# Substitutions in a nanobody against a DUF6150 family protein

The target is a DUF6150 family protein from Alteromonadaceae.

Target sequence: MRVFQTFNQGEAHYIAYITQDVSQADLCVYITKNQGLAYGENRWFITNNKTQTDKTLFFGSRGSAQLVVCFVNSPALAGWQRNHPLQGKLCRF

Starting nanobody, numbered sequentially along the chain: EVQLVESGGGLVQAGGSLRLSCVASGIKVRDHQLAWYRQPPGNERDWVATINDDIILYADSVKGRFTVSRDNAKNTLYLQMNSLEPEDTATYYCWDNNNQIWGQGTLVTVSS

Here is the predicted structure of the unmutated complex.
Amino acid sequence: MRVFQTFNQGEAHYIAYITQDVSQADLCVYITKNQGLAYGENRWFITNNKTQTDKTLFFGSRGSAQLVVCFVNSPALAGWQRNHPLQGKLCRF
Amino acid sequence: EVQLVESGGGLVQAGGSLRLSCVASGIKVRDHQLAWYRQPPGNERDWVATINDDIILYADSVKGRFTVSRDNAKNTLYLQMNSLEPEDTATYYCWDNNNQIWGQGTLVTVSS
């Protein structure tokens, strides 16, 4: 999915917390610079253009986050790590 | 052997600036997903920023104050910290996501 990072929490679709620890993550995400490879919820293309974004995220504190994310270095490692209320809904409007 | 060595920490007054360096060996910084994390005294390590190729993501708490950059020729990752606040007091760590390796950390103390 195409992701825009916002610094305005009120405009964000989701608040995420970033961790390095896969055991704490709800979702492992592979960041790609190829927009054609940003398929589904687990592969993100980061954009600076709000009009060409699927979702807008605020990267905040653990206490405010709806989603704990770990960035991974391979698409094969990307995916949901546990059942989560947002699973299947991240790309929906 | 992959090593990350942070430097540039120290004592600075609130409103001041500091630039941290992370010198890498055994990898090329341009080819890896790298990050800055910080650990305030008595607290968990918190994410500060991630760089992967030309993509840079920042934690909200450092928005507009901190800038990540790299020098591929010096194989070094930088964190420019401006408008420092006492809440920025922490040990700052460089992280190589590809190899899952930390640096030793560099202490930043911001006094009021």

Every structure and binding outcome described here was computed rather than measured.

## 1. T50Y

The binder with T50Y was predicted to outbind the starting design, the first baseline. With threonine at this CDR2 position, the nanobody had no reliable placement on the target. Y50 lay against target I31 and F71, suggesting that a large aromatic ring could anchor it on these hydrophobic strand residues. This mutant became the baseline.

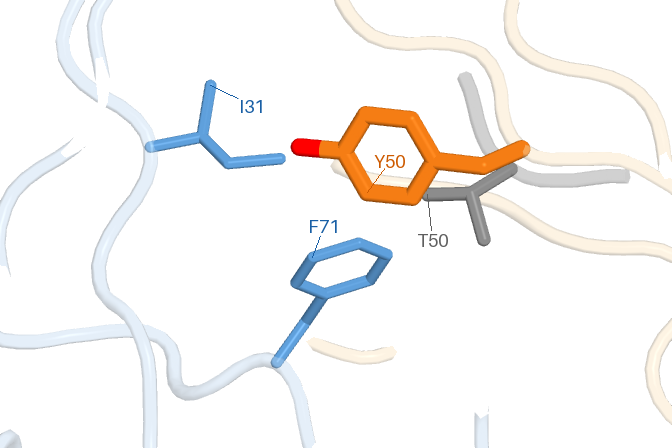
T50Y beside target I31 and F71, with the old side chain in gray, the new one in orange and target residues in blue. The close-ups each come from a single predicted structure, whose polar contacts are dashed; some don't hold up in repeat predictions, and the text doesn't count them.

## 2. N97K

The N97K substitution severely compromised predicted affinity. In CDR3, N97 had hydrogen-bonded to the backbone of target F71, whereas the mutant had no dependable pose. Lysine is longer and charged, and may have been unable to reproduce that close polar fit.

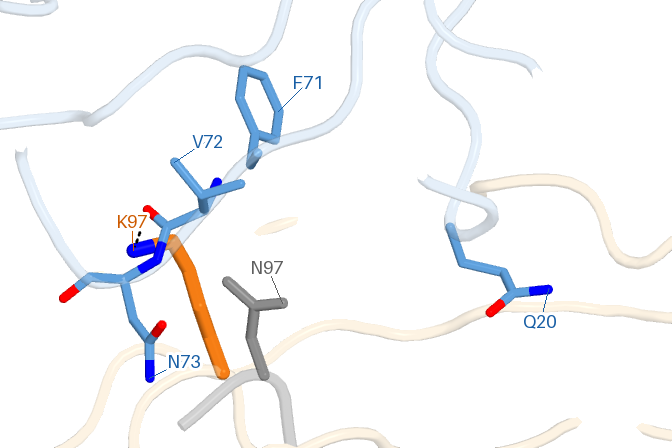
N97K with target Q20, F71, V72 and N73.

## 3. W95N

W95N, when placed in the baseline, shifted predicted binding sharply for the worse. W95 of CDR3 had rested against target Q20, and with asparagine the complex could not be modelled confidently. The small amide probably could not replace the broad face of the indole ring.

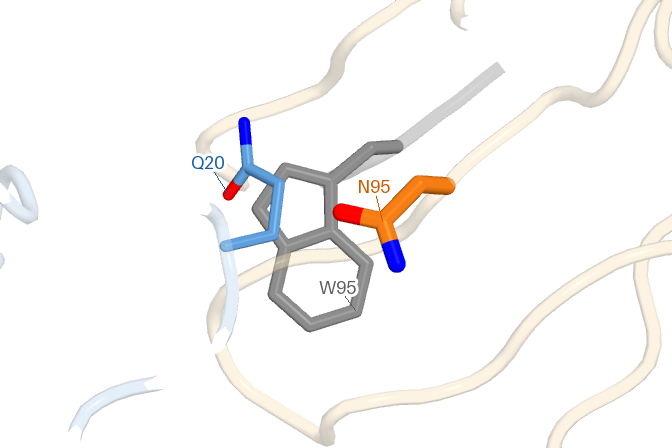
W95N next to target Q20.

## 4. N98L

The binder with N98L was predicted to underperform the baseline. N98 in CDR3 had hydrogen-bonded through its own backbone to target N73, but the mutant's placement was uncertain. Leucine has the same backbone atoms, so that bond alone did not explain the decline.

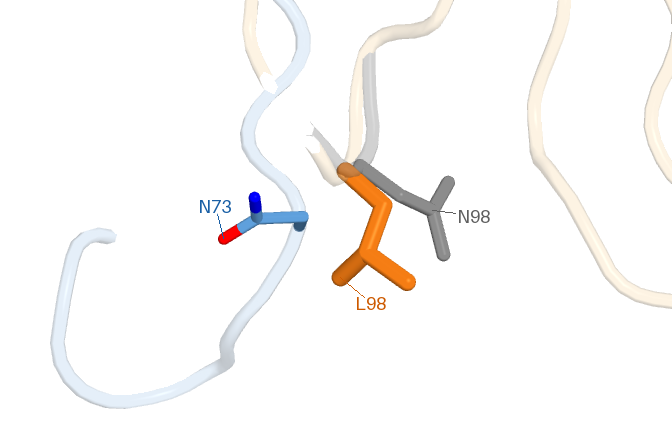
N98L next to target N73.

## 5. L57M

The L57M substitution greatly weakened predicted affinity. L57 of CDR2 had nestled among target Q5, I46, F59 and F71, and no convincing pose emerged with methionine. Both side chains are hydrophobic, so this site seemed to depend on leucine's branched shape as well.

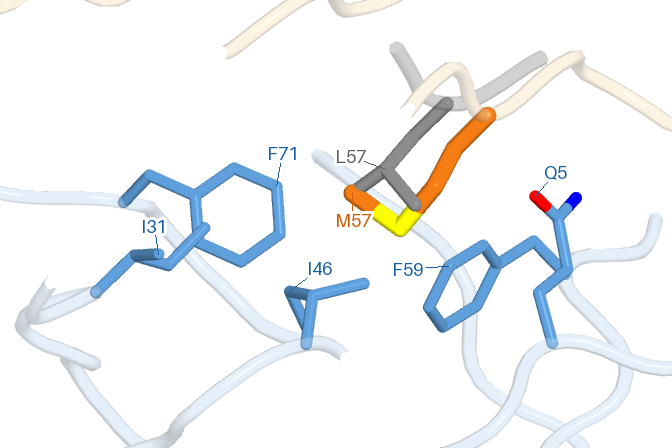
L57M among target Q5, I31, I46, F59 and F71.

## 6. N98R

Placing N98R in the baseline made predicted binding far worse. As with leucine, the pose became unreliable, and with it the backbone hydrogen bond to target N73. Since both hydrophobic and charged replacements fared poorly, asparagine may have helped shape the CDR3 loop.

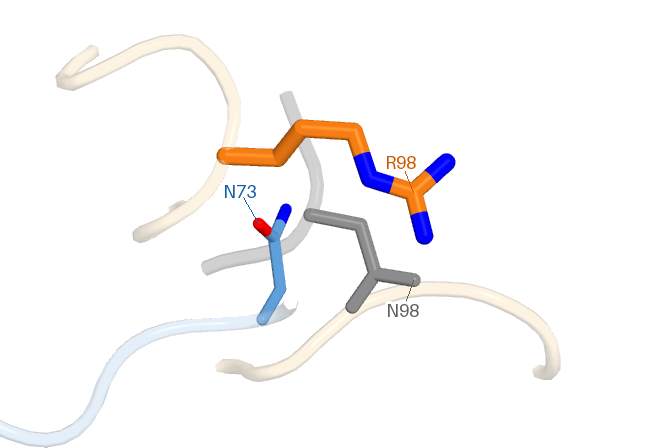
N98R next to target N73.

## 7. I55A

The binder with I55A was predicted to fall far short of the baseline. I55 in CDR2 had leaned on target I46, while the alanine mutant lacked a trustworthy pose. Trimming the side chain to a methyl group probably removed useful hydrophobic contact.

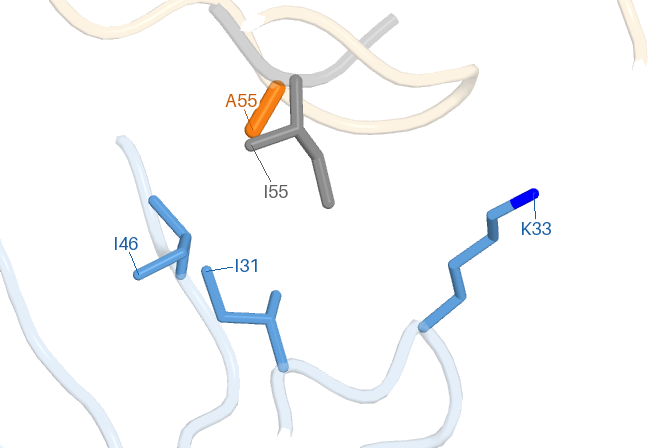
I55A, superimposed on the baseline's pose, with target I31, K33 and I46.

## 8. I55R

The I55R substitution also cut predicted affinity steeply. Arginine offered more bulk than alanine, yet the model again failed to settle on an arrangement. Together, these mutants suggested that the position facing target I46 needed both adequate size and nonpolar character.

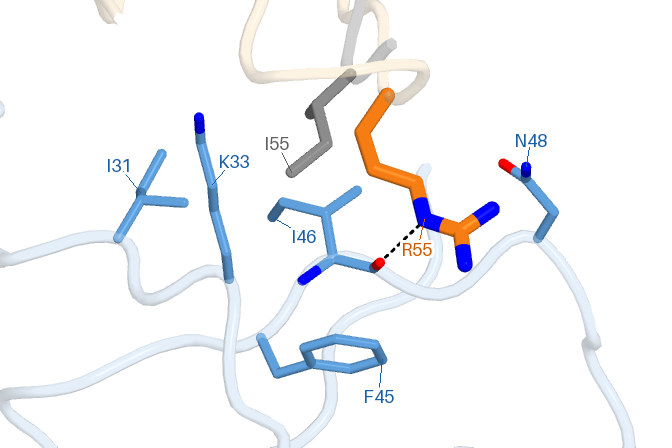
I55R with target I31, K33, F45, I46 and N48.

## 9. D53L

D53L, introduced into the baseline, was strongly unfavorable for predicted binding. D53 of CDR2 had lain against target K33 and formed a salt bridge with it. The mutant had no well-defined pose, perhaps because leucine put a nonpolar group beside that positive charge.

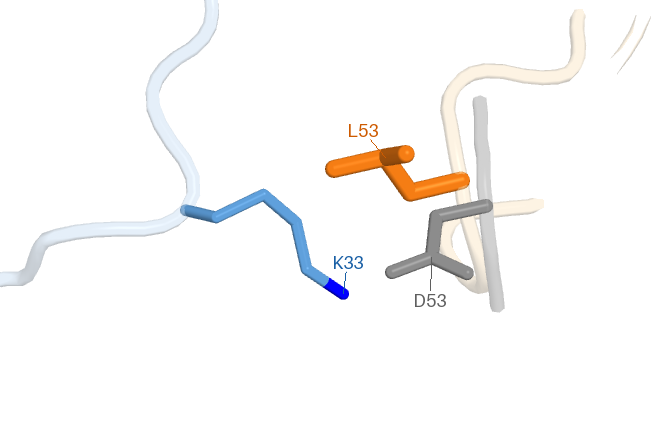
D53L next to target K33.

## 10. Y50V

The binder with Y50V was predicted to bind less well than the baseline. Where tyrosine had covered target I31 and F71, valine only grazed target I18. Binder N98 gained contact with target N73, but binder D53 lost its salt bridge to target K33, and binder D60 its backbone hydrogen bond with target F59. Valine, similar in size to the original threonine, was probably too short.

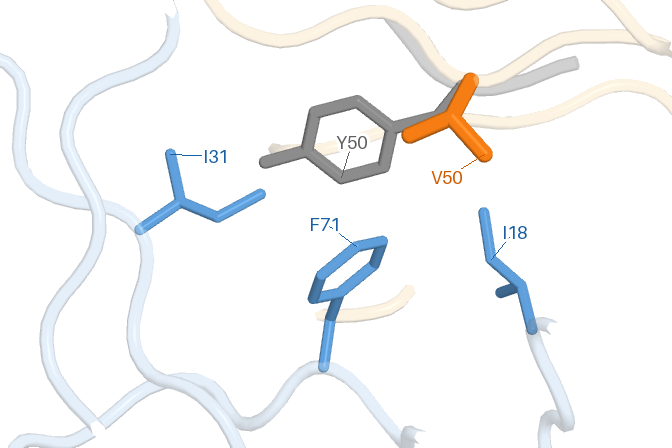
Y50V with target I18, I31 and F71.

## 11. Q100R

The Q100R substitution boosted predicted affinity. Q100 in CDR3 had only brushed target Q20, whereas R100 hydrogen-bonded to that residue's backbone. Arginine's reach and its hydrogen-bond donors plausibly suited an exposed carbonyl in this target loop. The substitution joined T50Y in the baseline.

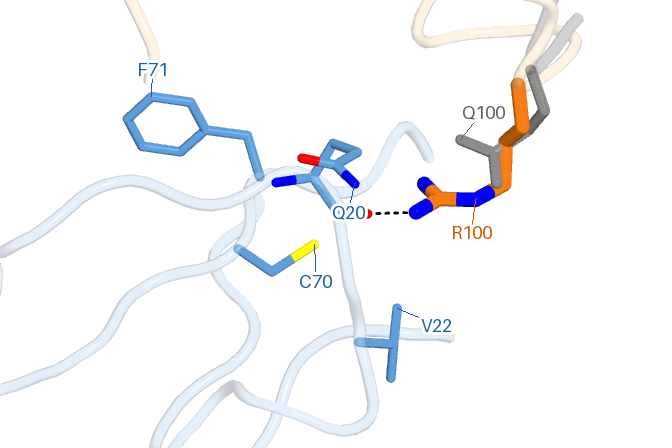
Q100R with target Q20, V22, C70 and F71.

## 12. Y58E

Y58E, when placed in the new baseline, shifted predicted binding unfavorably. This CDR2 residue kept its backbone hydrogen bond to target Q5, and glutamate even added contact with target F7. The contacts did not account for the loss, though a charge beside a phenyl ring may have been costly.

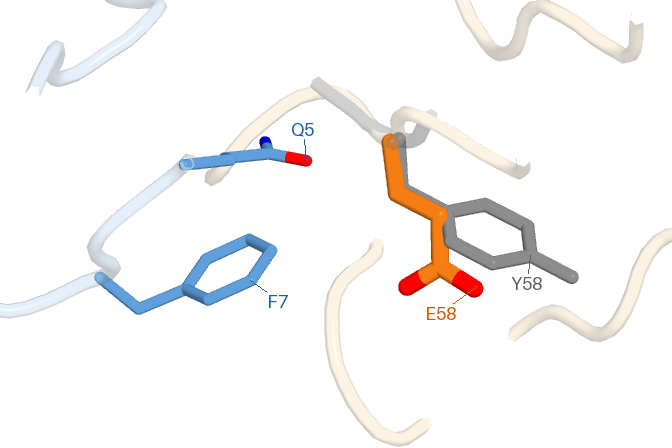
Y58E with target Q5 and F7.

## 13. W95N

The binder with W95N, now alongside R100, was predicted to trail the baseline by a wide margin. Tryptophan's packing on target Q20 disappeared, and asparagine found no consistent partner. Framework residue Y37 of the binder also lost its hydrogen bond to the backbone of target Q20, suggesting that W95 supported neighboring interactions too.

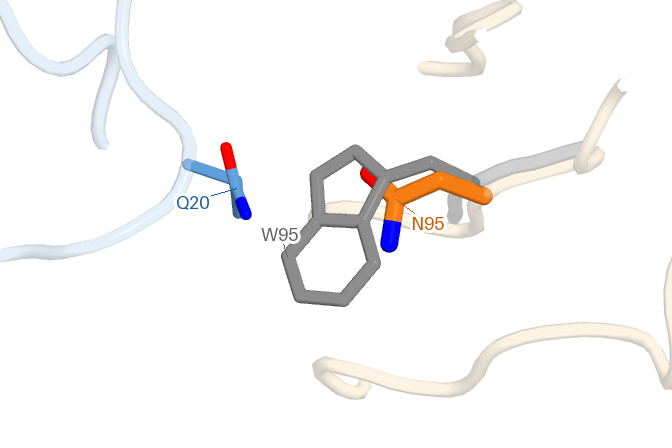
W95N in the R100 background, next to target Q20.

## 14. Y50D

The Y50D substitution badly compromised predicted affinity. The ring that had met target I31 and F71 was gone, and the binder could no longer be placed with confidence. Aspartate is short, like threonine and valine, and its charge probably made it especially unsuited to this hydrophobic surface.

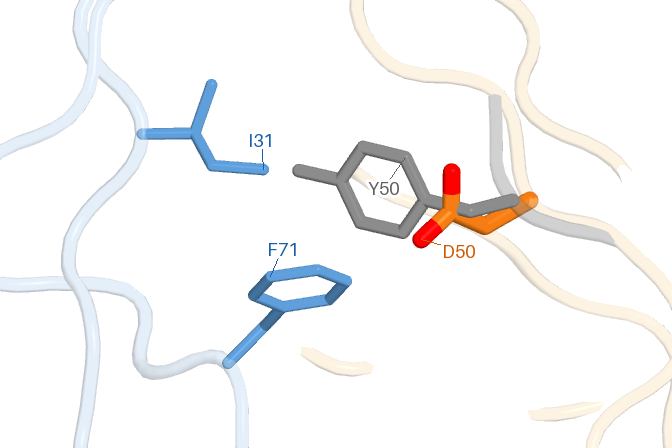
Y50D, superimposed on the baseline's pose, with target I31 and F71.

## 15. N52F

Adding N52F to the baseline shifted predicted binding strongly for the better. N52 in CDR2 had scarcely reached target I31, but F52 pressed against target I31, I46 and F71, likely burying more hydrophobic surface.

Nearby contacts rearranged: binder Y50 traded target I31 for I18, and binder I55 gained target N48. Binder Q33 lost contact with target N73, and binder D53 lost its salt bridge to target K33, so that bridge appeared dispensable here. N52F was carried forward.

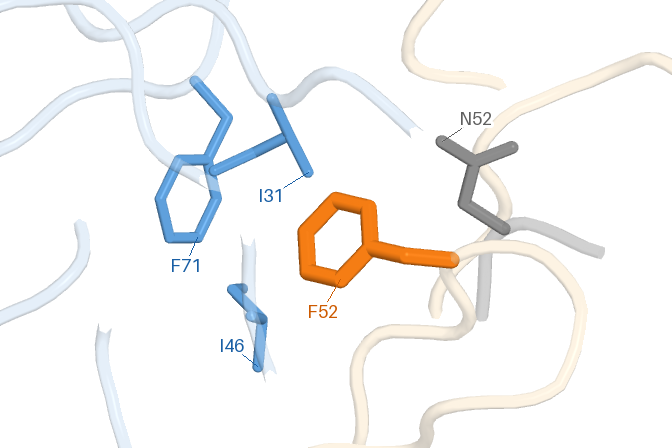
N52F with target I31, I46 and F71.

## 16. Q33M

The binder with Q33M was predicted to outbind the baseline. In CDR1, Q33 had made only glancing contact with target I31 and V72, while M33 settled onto target I31 and F71. Methionine has a similar length without the polar amide, which probably suited this patch. Binder F52 gave up target F71, and binder I55 moved from target N48 to T47. Q33M was kept.

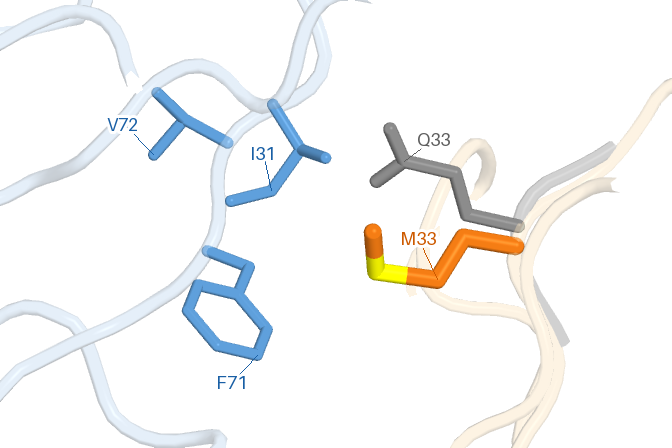
Q33M with target I31, F71 and V72.

## 17. Y58L

The Y58L substitution left predicted affinity about the same. In this baseline, Y58 both hydrogen-bonded through its backbone to target Q5 and touched target F7, and leucine did likewise. The salt bridge between binder D53 and target K33 returned without evident benefit. An aromatic ring seemed unnecessary at position 58, but the baseline retained tyrosine.

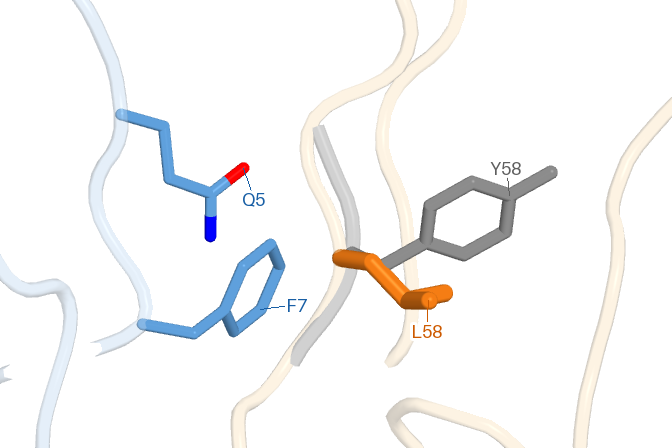
Y58L with target Q5 and F7.

## The final design

The best design carried Q33M+T50Y+N52F+Q100R. It had a confidently modelled interface and was predicted to bind far better than the start.

Final sequence: EVQLVESGGGLVQAGGSLRLSCVASGIKVRDHMLAWYRQPPGNERDWVAYIFDDIILYADSVKGRFTVSRDNAKNTLYLQMNSLEPEDTATYYCWDNNNRIWGQGTLVTVSS

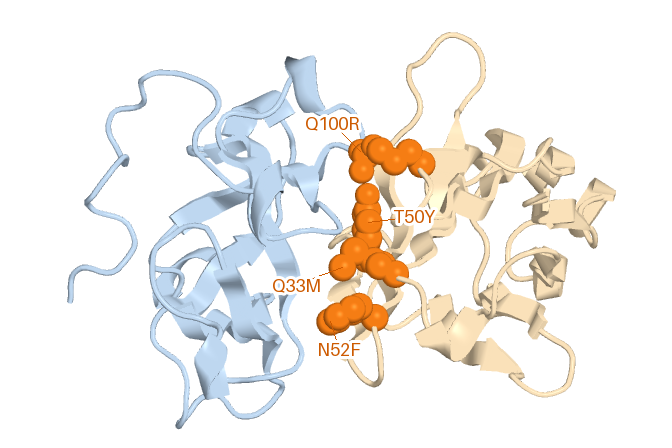
The whole final complex, with the target in pale blue, the binder in pale orange and the side chains that differ from the start as orange spheres.

## What this target wants from a binder

The predictions favored aromatic and hydrophobic side chains over the target's strand residues I18, I31, I46, F59 and F71. On the binder, this meant methionine at 33, tyrosine at 50, phenylalanine at 52, isoleucine at 55 and leucine at 57. Framework W47 also covered target I18 and F59, though it was never varied.

Around this patch, the models favored tryptophan at binder position 95 against target Q20, and arginine at 100, which in the final complex hydrogen-bonded to the backbones of target Q20 and F71. They preferred asparagine at binder positions 97 and 98, by target F71 and N73, and aspartate at 53, by target K33, even though its salt bridge came and went. Binder position 58 accepted tyrosine or leucine beside target F7.

The predictions argued against small side chains at binder positions 50, 55 and 95, and against the charged replacements tried at 50, 55, 58, 97 and 98. They also disfavored adding hydrophobicity indiscriminately: leucine fared poorly at 53 and 98, as did methionine in place of the closely fitted L57.